# Residue swaps in an antibody Fv against an HTH luxR-type domain-containing protein

The target is an HTH luxR-type domain-containing protein from Actinomycetes.

Target sequence: MPGLTPRESEVLGLLAEGASNAGIAAALVISERTVDAHLRSVFTKLDLRPDGAGNRRVQAARIWLSTGR

Starting antibody Fv (VH and VL): VH: EVQLVESGGGLVQPGGSLRLSCAASGFTFSNYSMNWVRQAPGKGLEWVANIFTNPTTTYYVDSVRGRFTISRDNAKNSLYLQMNSLRAEDTAVYYCARVYVNYNDDTGFAFDYWGQGTLVTVSS VL: DIQMTQSPSTLSASVGDRVTITCRASQSISDYLAWYQQKPRKAPKLLIYKASNLLSGVPSRFSGSGSGTEFTLTISSLQPDDFATYYCQQSDRWPLTFGGGTKVEIK

Predicted complex (target, then binder):
Amino acid sequence: MPGLTPRESEVLGLLAEGASNAGIAAALVISERTVDAHLRSVFTKLDLRPDGAGNRRVQAARIWLSTGR
Amino acid sequence: EVQLVESGGGLVQPGGSLRLSCAASGFTFSNYSMNWVRQAPGKGLEWVANIFTNPTTTYYVDSVRGRFTISRDNAKNSLYLQMNSLRAEDTAVYYCARVYVNYNDDTGFAFDYWGQGTLVTVSS
Amino acid sequence: DIQMTQSPSTLSASVGDRVTITCRASQSISDYLAWYQQKPRKAPKLLIYKASNLLSGVPSRFSGSGSGTEFTLTISSLQPDDFATYYCQQSDRWPLTFGGGTKVEIK
């Protein structure tokens, strides 16, 4: 995953497994605010635009899975 | 108290294999991403491999990709490095390192606890 | 890959001196930089994470600054315990990379 920090990669991997933001925060022992900040950065780096449908999470998960993970 | 104890180093011929282990105690091992970092004698530090809390995702420095496998057993509080097809340039002290976590802060991927290291010597 | 260049490679100083060590990244790494101290035959010890955040238990004479491509570690008044080799490490992207080290020696 070019351009992601190690933490962003870690967060995205958990998102791709279906974890909620609260679930990611619990798994990594960090606040949800920190998870939100990482995900916002991930979406920007993957060029995923906001929309009201939540498509960014699904598309980010697809990108992660397509890297052979 | 947090402890990381490496074992499994030794002398091996080029092309040989070794398996390193790191026993963790004093913290909830499954909550931490873990790494191997090496240091050739008289040289600087080189990151080798990372495994996340979810062990299905791993990263390697290019020089070891395809030869080394990082793994973990969360039930045994243990981190492993399987090293195959060893080369002279793999000679180093190998450290087990824990990624620092702070609940309220993005700490990056800094390593707050390290083991004492185990020496791997690859020599004819 | 991000190359990390430390300067100087060796520094001679006396107890009480102000010591400054520089680390430069080949591309911007934001503030994703850590500093470590290593004494002979010992594992590295984390001093600073995210460029400027002092780890709990590290003496306040240590400080870090910088962002982007240029970073400094400063020891405001060098103590005998501070003679060691110092490494920077970036974590902005894979692979993680360290600087070549700066050895601080007694003058």

Residues are numbered sequentially along each chain as shown, not by an antibody scheme. All structures and effects described here are computed by a structural model; they are likely, but none has been verified by experiment.

## 1. VH T58→D and VL R93→F

This design changed T58→D in CDR-H2 of VH and R93→F in CDR-L3 of VL. It scored below the starting design, which remained the parent. VH T58 had made a backbone hydrogen bond to target R69; D58 only grazed that residue, despite its opposite charge. VL R93 had lightly touched target L4 and P6, and F93 kept just a light touch on P6. Elsewhere, VH N54 packed on target E17, VH T107 hydrogen-bonded to R7 and VH F109 reached E10. With contacts both lost and gained, the cause of the drop is unclear.

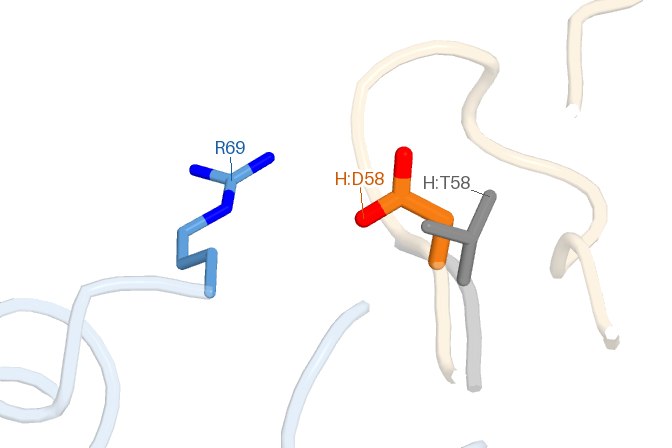
VH T58→D beside target R69, with the old side chain in gray, the new one in orange and the target in blue. In every panel, a dashed line is a polar contact in that particular model; the text goes by what most predictions agree on, which may be fewer bonds.

## 2. VH F52→H and VH Y100→E

Here F52→H in CDR-H2 was combined with Y100→E in CDR-H3, both in VH. The pair is predicted to be severely damaging, and the parent was kept. In the parent, VH F52 packed on target S9 and E10, while VH Y100 gave a backbone hydrogen bond to target R7. The model could not place the new design reliably, so its contacts cannot be read. Histidine is smaller and more polar than phenylalanine, which may have weakened the packing, but the two swaps were not separated.

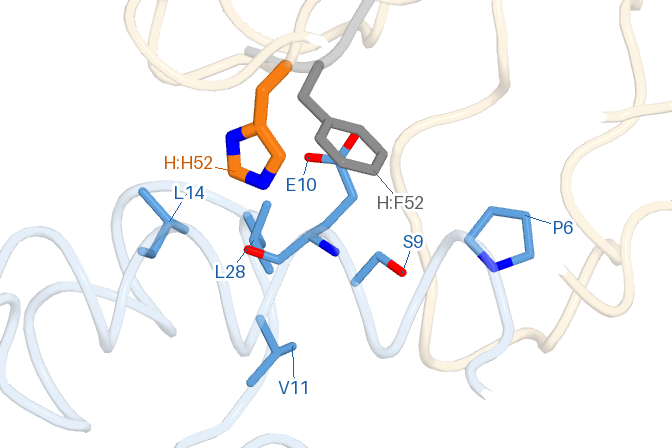
VH F52→H, shown with target P6, S9, E10, V11, L14 and L28.

## 3. VH Y103→F and VH F109→Y

Two CDR-H3 swaps in VH, Y103→F and F109→Y, moved a hydroxyl group from one position to the other. By the model, this design is more likely to bind than the parent, and both swaps were carried forward. VH F103 kept the contacts of Y103: packing on target V29, I30 and S31, and a backbone-to-backbone hydrogen bond with S31. VH Y109 still packed on target P6 and R7 and added a hydrogen bond to E10. That polar contact is a plausible source of the predicted gain, which came even though VH T58 lost its backbone hydrogen bond to R69.

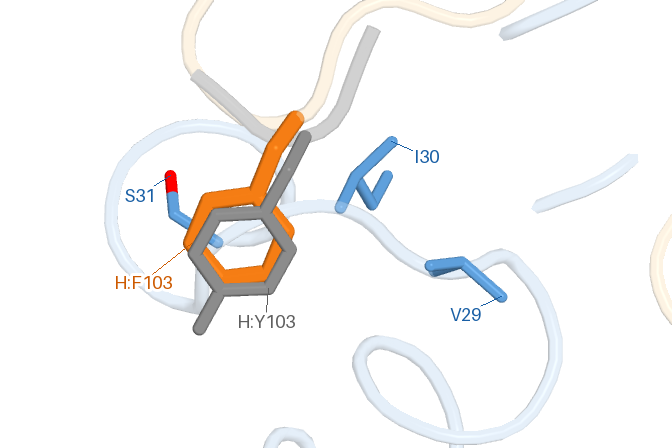
VH Y103→F against target V29, I30 and S31.

## 4. VH Y100→T and VL W94→F

This design paired Y100→T in CDR-H3 of VH with W94→F in CDR-L3 of VL. It scored above the parent and replaced it. VH T100 preserved the backbone hydrogen bond to target R7, and VL F94 packed on target P6 as W94 had. VH T53 now packed on target L28, and VH F103 gained a further backbone hydrogen bond to S31. Because residue 100 met the target through its backbone, the smaller threonine side chain probably cost little there. Which swap brought the predicted gain is unknown.

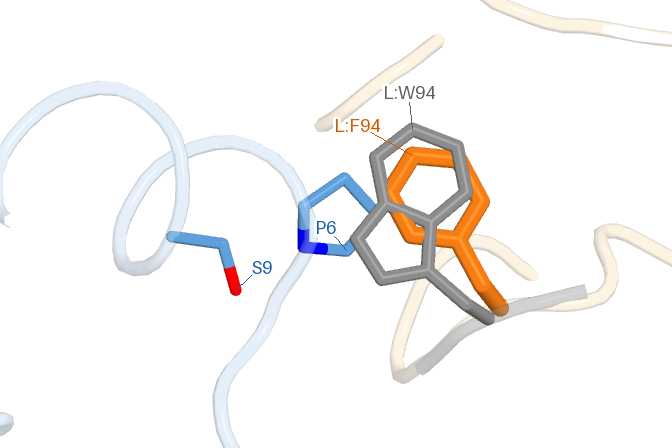
VL W94→F, with target P6 and S9.

## 5. VH F52→A and VH Y109→G

Both swaps were in VH: F52→A in CDR-H2 and Y109→G in CDR-H3. Together they brought a large predicted loss, so the parent stayed in place. VH F52 had packed on target P6, S9 and E10; VH Y109 had packed on P6 and R7 and hydrogen-bonded to E10. No dependable placement emerged for the variant. The swaps removed two aromatic side chains from neighboring parts of the target surface, and this loss of bulk probably explains much of the damage, though not how it divides between them.

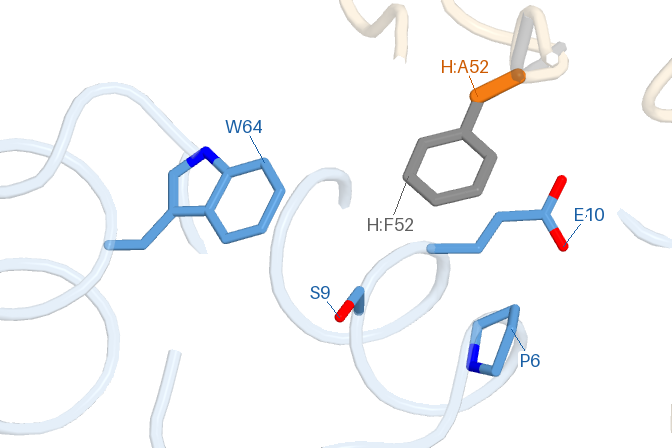
VH F52→A laid onto the parent's pose, with target P6, S9, E10 and W64.

## 6. VH Y59→W and VL F94→Y

In this design, Y59→W in CDR-H2 of VH was joined by F94→Y in CDR-L3 of VL. The model rated it less likely to bind, and neither swap was retained. The direct contacts looked unchanged: VH W59 packed on target R69 as Y59 had, and VL Y94 packed on target P6 as F94 had. The losses lay elsewhere, in VH T53's packing on L28 and VH F103's extra backbone hydrogen bond to S31. These shifts do not firmly account for the result.

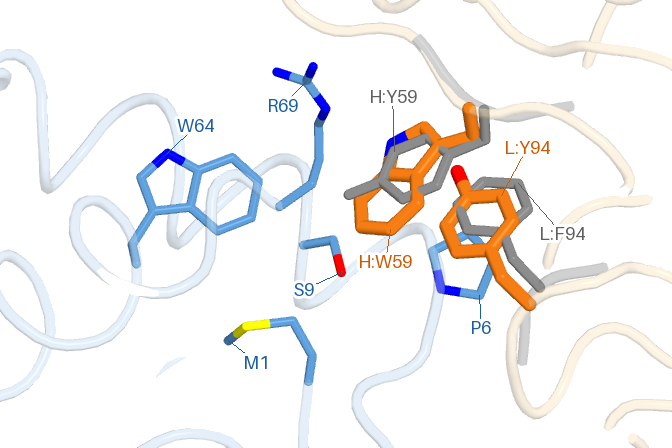
VH Y59→W and VL F94→Y, with target M1, P6, S9, W64 and R69.

## 7. VH Y109→E and VL R93→I

The swaps were Y109→E in CDR-H3 of VH and R93→I in CDR-L3 of VL. A predicted loss followed, and the parent was unchanged. VH E109 still packed on target P6 but gave up both the packing on R7 and the hydrogen bond to E10. A negative side chain close to the negatively charged E10 is a likely handicap. VL I93 packed on target G3, where R93 had only brushed L4 and P6. VH T53 gained a hydrogen bond to E10, while VH T100 lost its backbone hydrogen bond to R7.

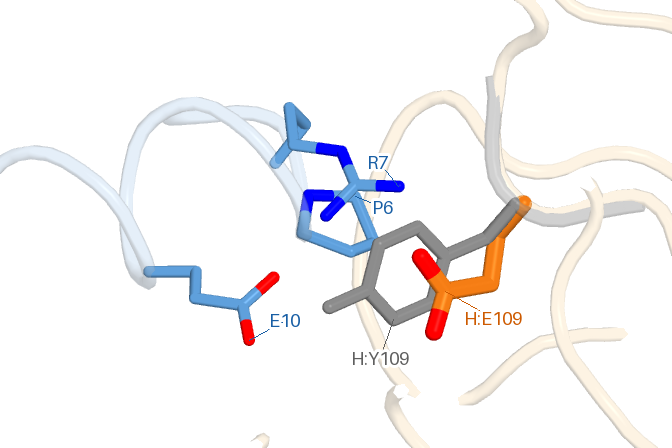
VH Y109→E near target P6, R7 and E10.

## 8. VH Y59→K and VL D92→E

Y59→K in CDR-H2 of VH was tested with D92→E in CDR-L3 of VL. The design scored below the parent, which was kept. VH Y59 had packed on target R69, whereas K59 made only a slight contact. Putting a positive side chain beside a positive arginine is unfavorable, which fits the weaker contact. VL D92 had lightly touched target L4, T5 and P6; E92 did the same and also reached G3, so the light chain showed no obvious fault.

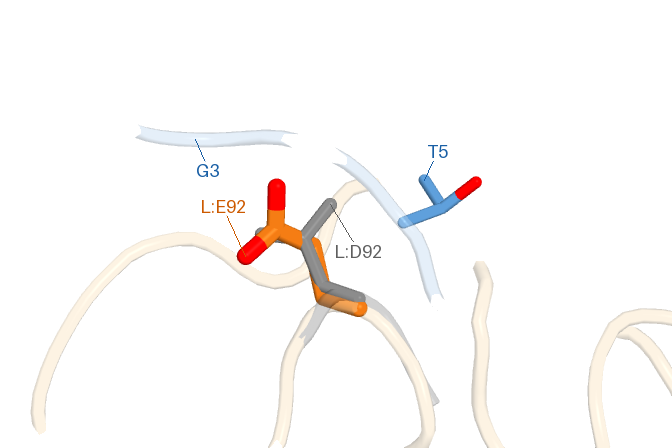
VL D92→E, with target G3 and T5.

## 9. VH D106→E and VH Y109→S

This pair lay in CDR-H3 of VH: D106→E and Y109→S. It is predicted to be far worse than the parent, which therefore stood. VH D106 had packed on target H38, and VH Y109 had packed on P6 and R7 while hydrogen-bonding to E10. The model found no trustworthy arrangement for the variant. Serine keeps a hydroxyl but lacks tyrosine's ring, so lost packing at position 109 may have contributed. The effect of lengthening D106 to glutamate cannot be isolated.

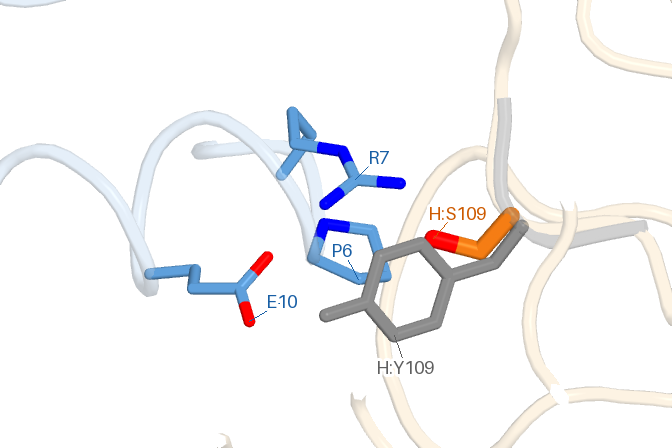
VH Y109→S laid onto the parent's pose, with target P6, R7 and E10.

## 10. VH T58→Y and VL F94→Y

T58→Y in CDR-H2 of VH accompanied F94→Y in CDR-L3 of VL. The model predicted a large loss, and the parent remained. VH Y58 touched target R69 as lightly as T58 had, and VL Y94 still packed on target P6. However, VH Y109 lost its packing on R7 and its hydrogen bond to E10, and VH T53 lost L28. The loss of the Y109 contacts fits the drop. VL F94→Y had fallen less sharply alongside VH Y59→W, which hints that T58→Y did harm here without proving it.

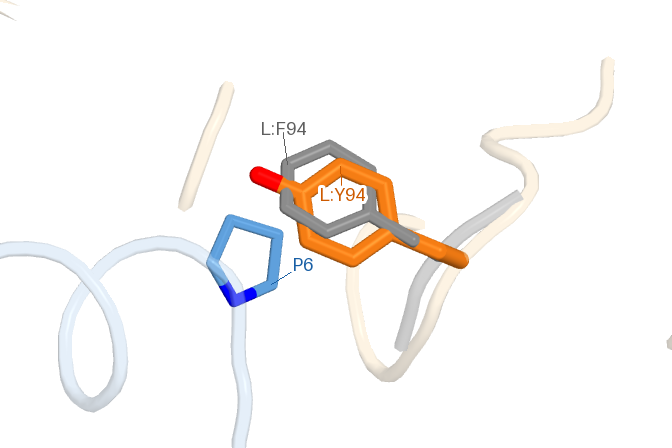
VL F94→Y against target P6.

## 11. VH Y109→L and VL S91→Q

Y109→L in CDR-H3 of VH was combined with S91→Q in CDR-L3 of VL. This design scored far below the parent and was not adopted. VH Y109 had supplied packing on target P6 and R7 plus a hydrogen bond to E10; VL S91 had lightly touched T5 and P6. The variant had no reliable modelled placement. Leucine is greasy but has neither an aromatic ring nor a hydroxyl, so it could not replace tyrosine's hydrogen bond. The larger VL Q91 may also have mattered.

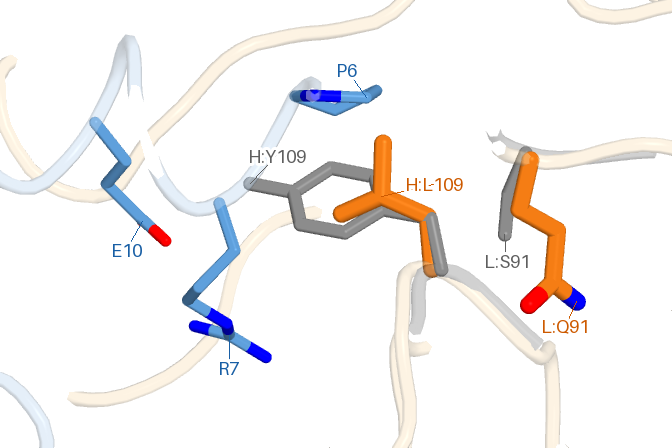
VH Y109→L and VL S91→Q laid onto the parent's pose, with target P6, R7 and E10.

## 12. VH S33→P and VH F103→L

Within VH, S33→P changed CDR-H1 and F103→L changed CDR-H3. The combination is predicted to be strongly damaging, and the parent was retained. VH S33 had hydrogen-bonded to target E10; P33 merely skimmed R7 and E10, as expected of a side chain that cannot form hydrogen bonds. VH L103 packed on I30 alone, losing V29 and S31 from its packing, although its backbone-to-backbone hydrogen bond with S31 survived. The extra backbone bond to S31 and VH T53's contact with L28 also disappeared.

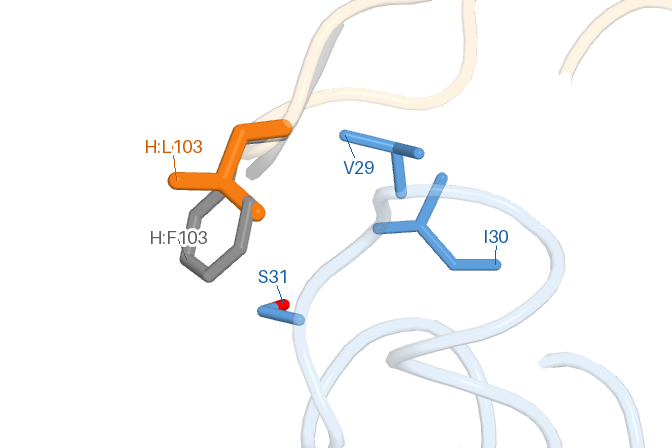
VH F103→L, with target V29, I30 and S31.

## 13. VL S91→G and VL F94→E

Both swaps fell in CDR-L3 of VL: S91→G and F94→E. By the model, the design is much less likely to bind, and it did not displace the parent. VL F94 had packed on target P6, and VL S91 had lightly touched T5 and P6. No convincing pose was obtained. Glutamate replaces an aromatic ring with a charged group where the neighbor is a nonpolar proline, a probable mismatch. The contribution of S91→G remains open.

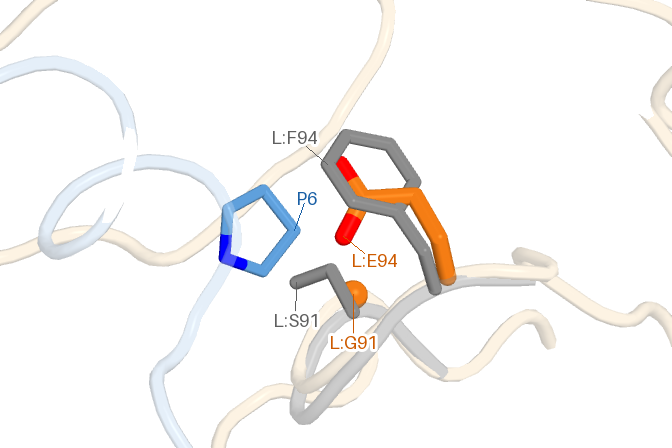
VL F94→E and VL S91→G laid onto the parent's pose, with target P6.

## 14. VH N54→T and VH P55→G

Neighboring CDR-H2 residues in VH were changed, N54→T and P55→G. The result was a predicted gain, and this design became the parent. VH N54 had hydrogen-bonded to target E17, while T54 only lightly touched L14 and E17. Residue 55 had no lasting target contact before or after. VH T56 took up a hydrogen bond to E17, so the acidic residue kept a polar partner, which may help explain the result. The gain came despite the loss of VH T53's packing on L28 and VH F103's extra backbone hydrogen bond to S31.

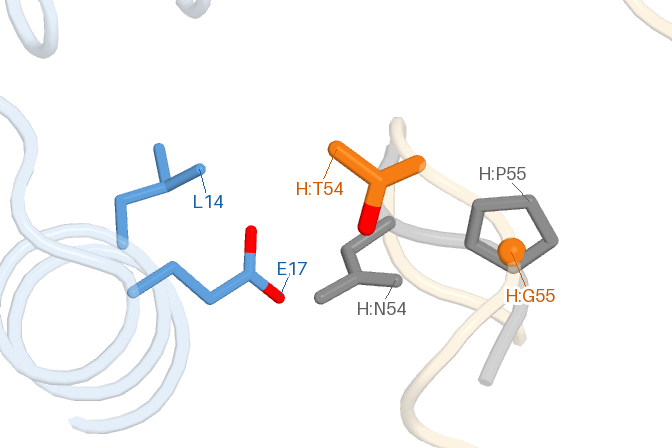
VH N54→T and VH P55→G near target L14 and E17.

## 15. VH N104→D and VL D92→Y

N104→D in CDR-H3 of VH was paired with D92→Y in CDR-L3 of VL. The model placed this design below the parent, which was kept. VH D104 lightly touched target S31 and T34, just as N104 had. VL Y92 packed on T5, a firmer contact than D92 had made, and VL R93 packed on G3. VH F103 also regained its extra backbone hydrogen bond to S31. The added contacts do not explain the predicted loss.

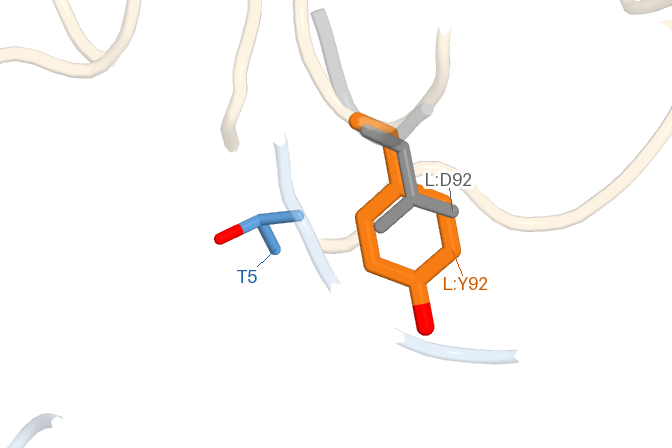
VL D92→Y beside target T5.

## 16. VH F52→Y and VL F94→W

The swaps were F52→Y in CDR-H2 of VH and F94→W in CDR-L3 of VL, the latter restoring the starting residue. A large predicted loss resulted, and the parent held. VH Y52 continued to pack on target S9 and E10 and added side-chain hydrogen bonds to the backbone of P6 and E10. VL W94 packed on P6, as F94 had. The visible contacts therefore offer no explanation, and the extra hydrogen bonds brought no predicted advantage.

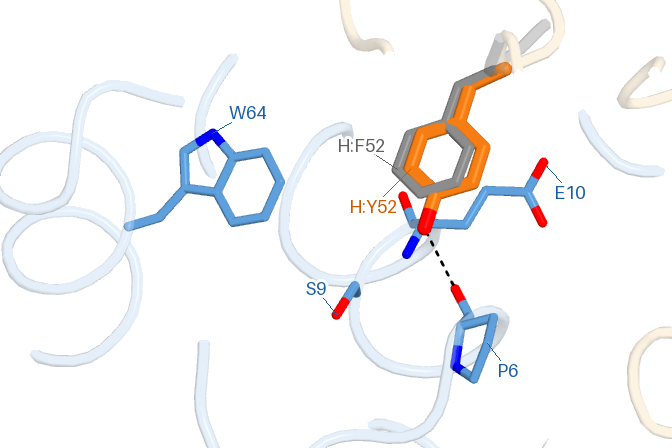
VH F52→Y, with target P6, S9, E10 and W64.

## 17. VH T56→Y and VL S91→T

T56→Y in CDR-H2 of VH was joined by S91→T in CDR-L3 of VL. This design scored far below the parent, and neither swap was kept. VH T56 had hydrogen-bonded to target E17; Y56 only grazed E17 and R69. Losing that polar contact is a reasonable explanation for part of the drop. VL T91 lightly touched P6 but no longer T5, and VH V101 gained packing on V29, which did not compensate in the prediction.

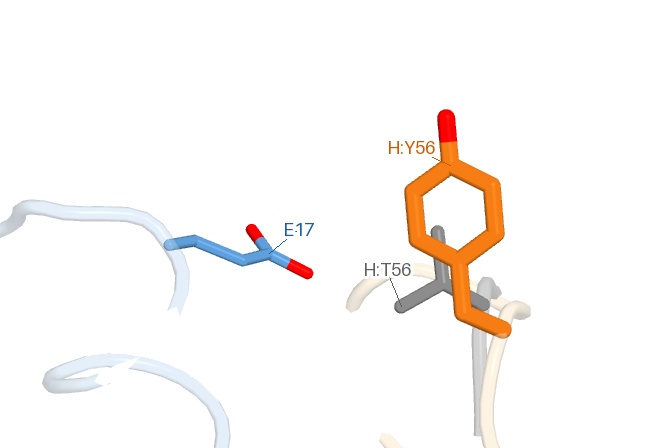
VH T56→Y near target E17.

## Overall best design and what the target favors

The overall best was the design from section 14. It carried VH Y103→F, F109→Y, Y100→T, N54→T and P55→G with VL W94→F, and is predicted to be far better than the start.

Final antibody Fv (VH and VL): VH: EVQLVESGGGLVQPGGSLRLSCAASGFTFSNYSMNWVRQAPGKGLEWVANIFTTGTTTYYVDSVRGRFTISRDNAKNSLYLQMNSLRAEDTAVYYCARVTVNFNDDTGYAFDYWGQGTLVTVSS VL: DIQMTQSPSTLSASVGDRVTITCRASQSISDYLAWYQQKPRKAPKLLIYKASNLLSGVPSRFSGSGSGTEFTLTISSLQPDDFATYYCQQSDRFPLTFGGGTKVEIK

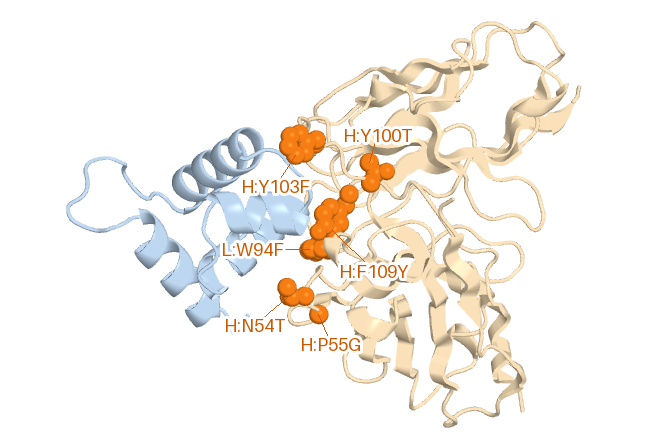
The whole final complex, with the target in pale blue, the binder in pale orange and the side chains that differ from the start as orange spheres.

The predictions favor aromatic side chains around target P6, S9 and E10. VH 52 is best left as phenylalanine: histidine, alanine and tyrosine all appeared in far worse designs, though always with a second swap. VH 109 favors tyrosine, which offers both a ring for P6 and R7 and a hydroxyl for E10; glycine, serine, leucine and glutamate all accompanied losses. At VL 94, phenylalanine suits P6, and a negative charge is best avoided.

Against target V29, I30 and S31, a phenylalanine at VH 103 is favored over leucine. Small polar residues serve the acidic side chains: serine at VH 33 for E10 and threonine at VH 56 for E17. VH 100 meets R7 through its backbone and accepts threonine. Tyrosine at VH 59 suits R69 better than lysine or tryptophan did, and aspartate at VH 106, which packs on H38, is the safer choice.

Contact gains alone are a poor guide, since some designs gained hydrogen bonds or packing and still fell. VL 91 and 92 touched the target only lightly in the parents, yet every design that changed them scored lower, so serine and aspartate are the cautious choices. As nearly all swaps came in pairs, these preferences are best tested one position at a time.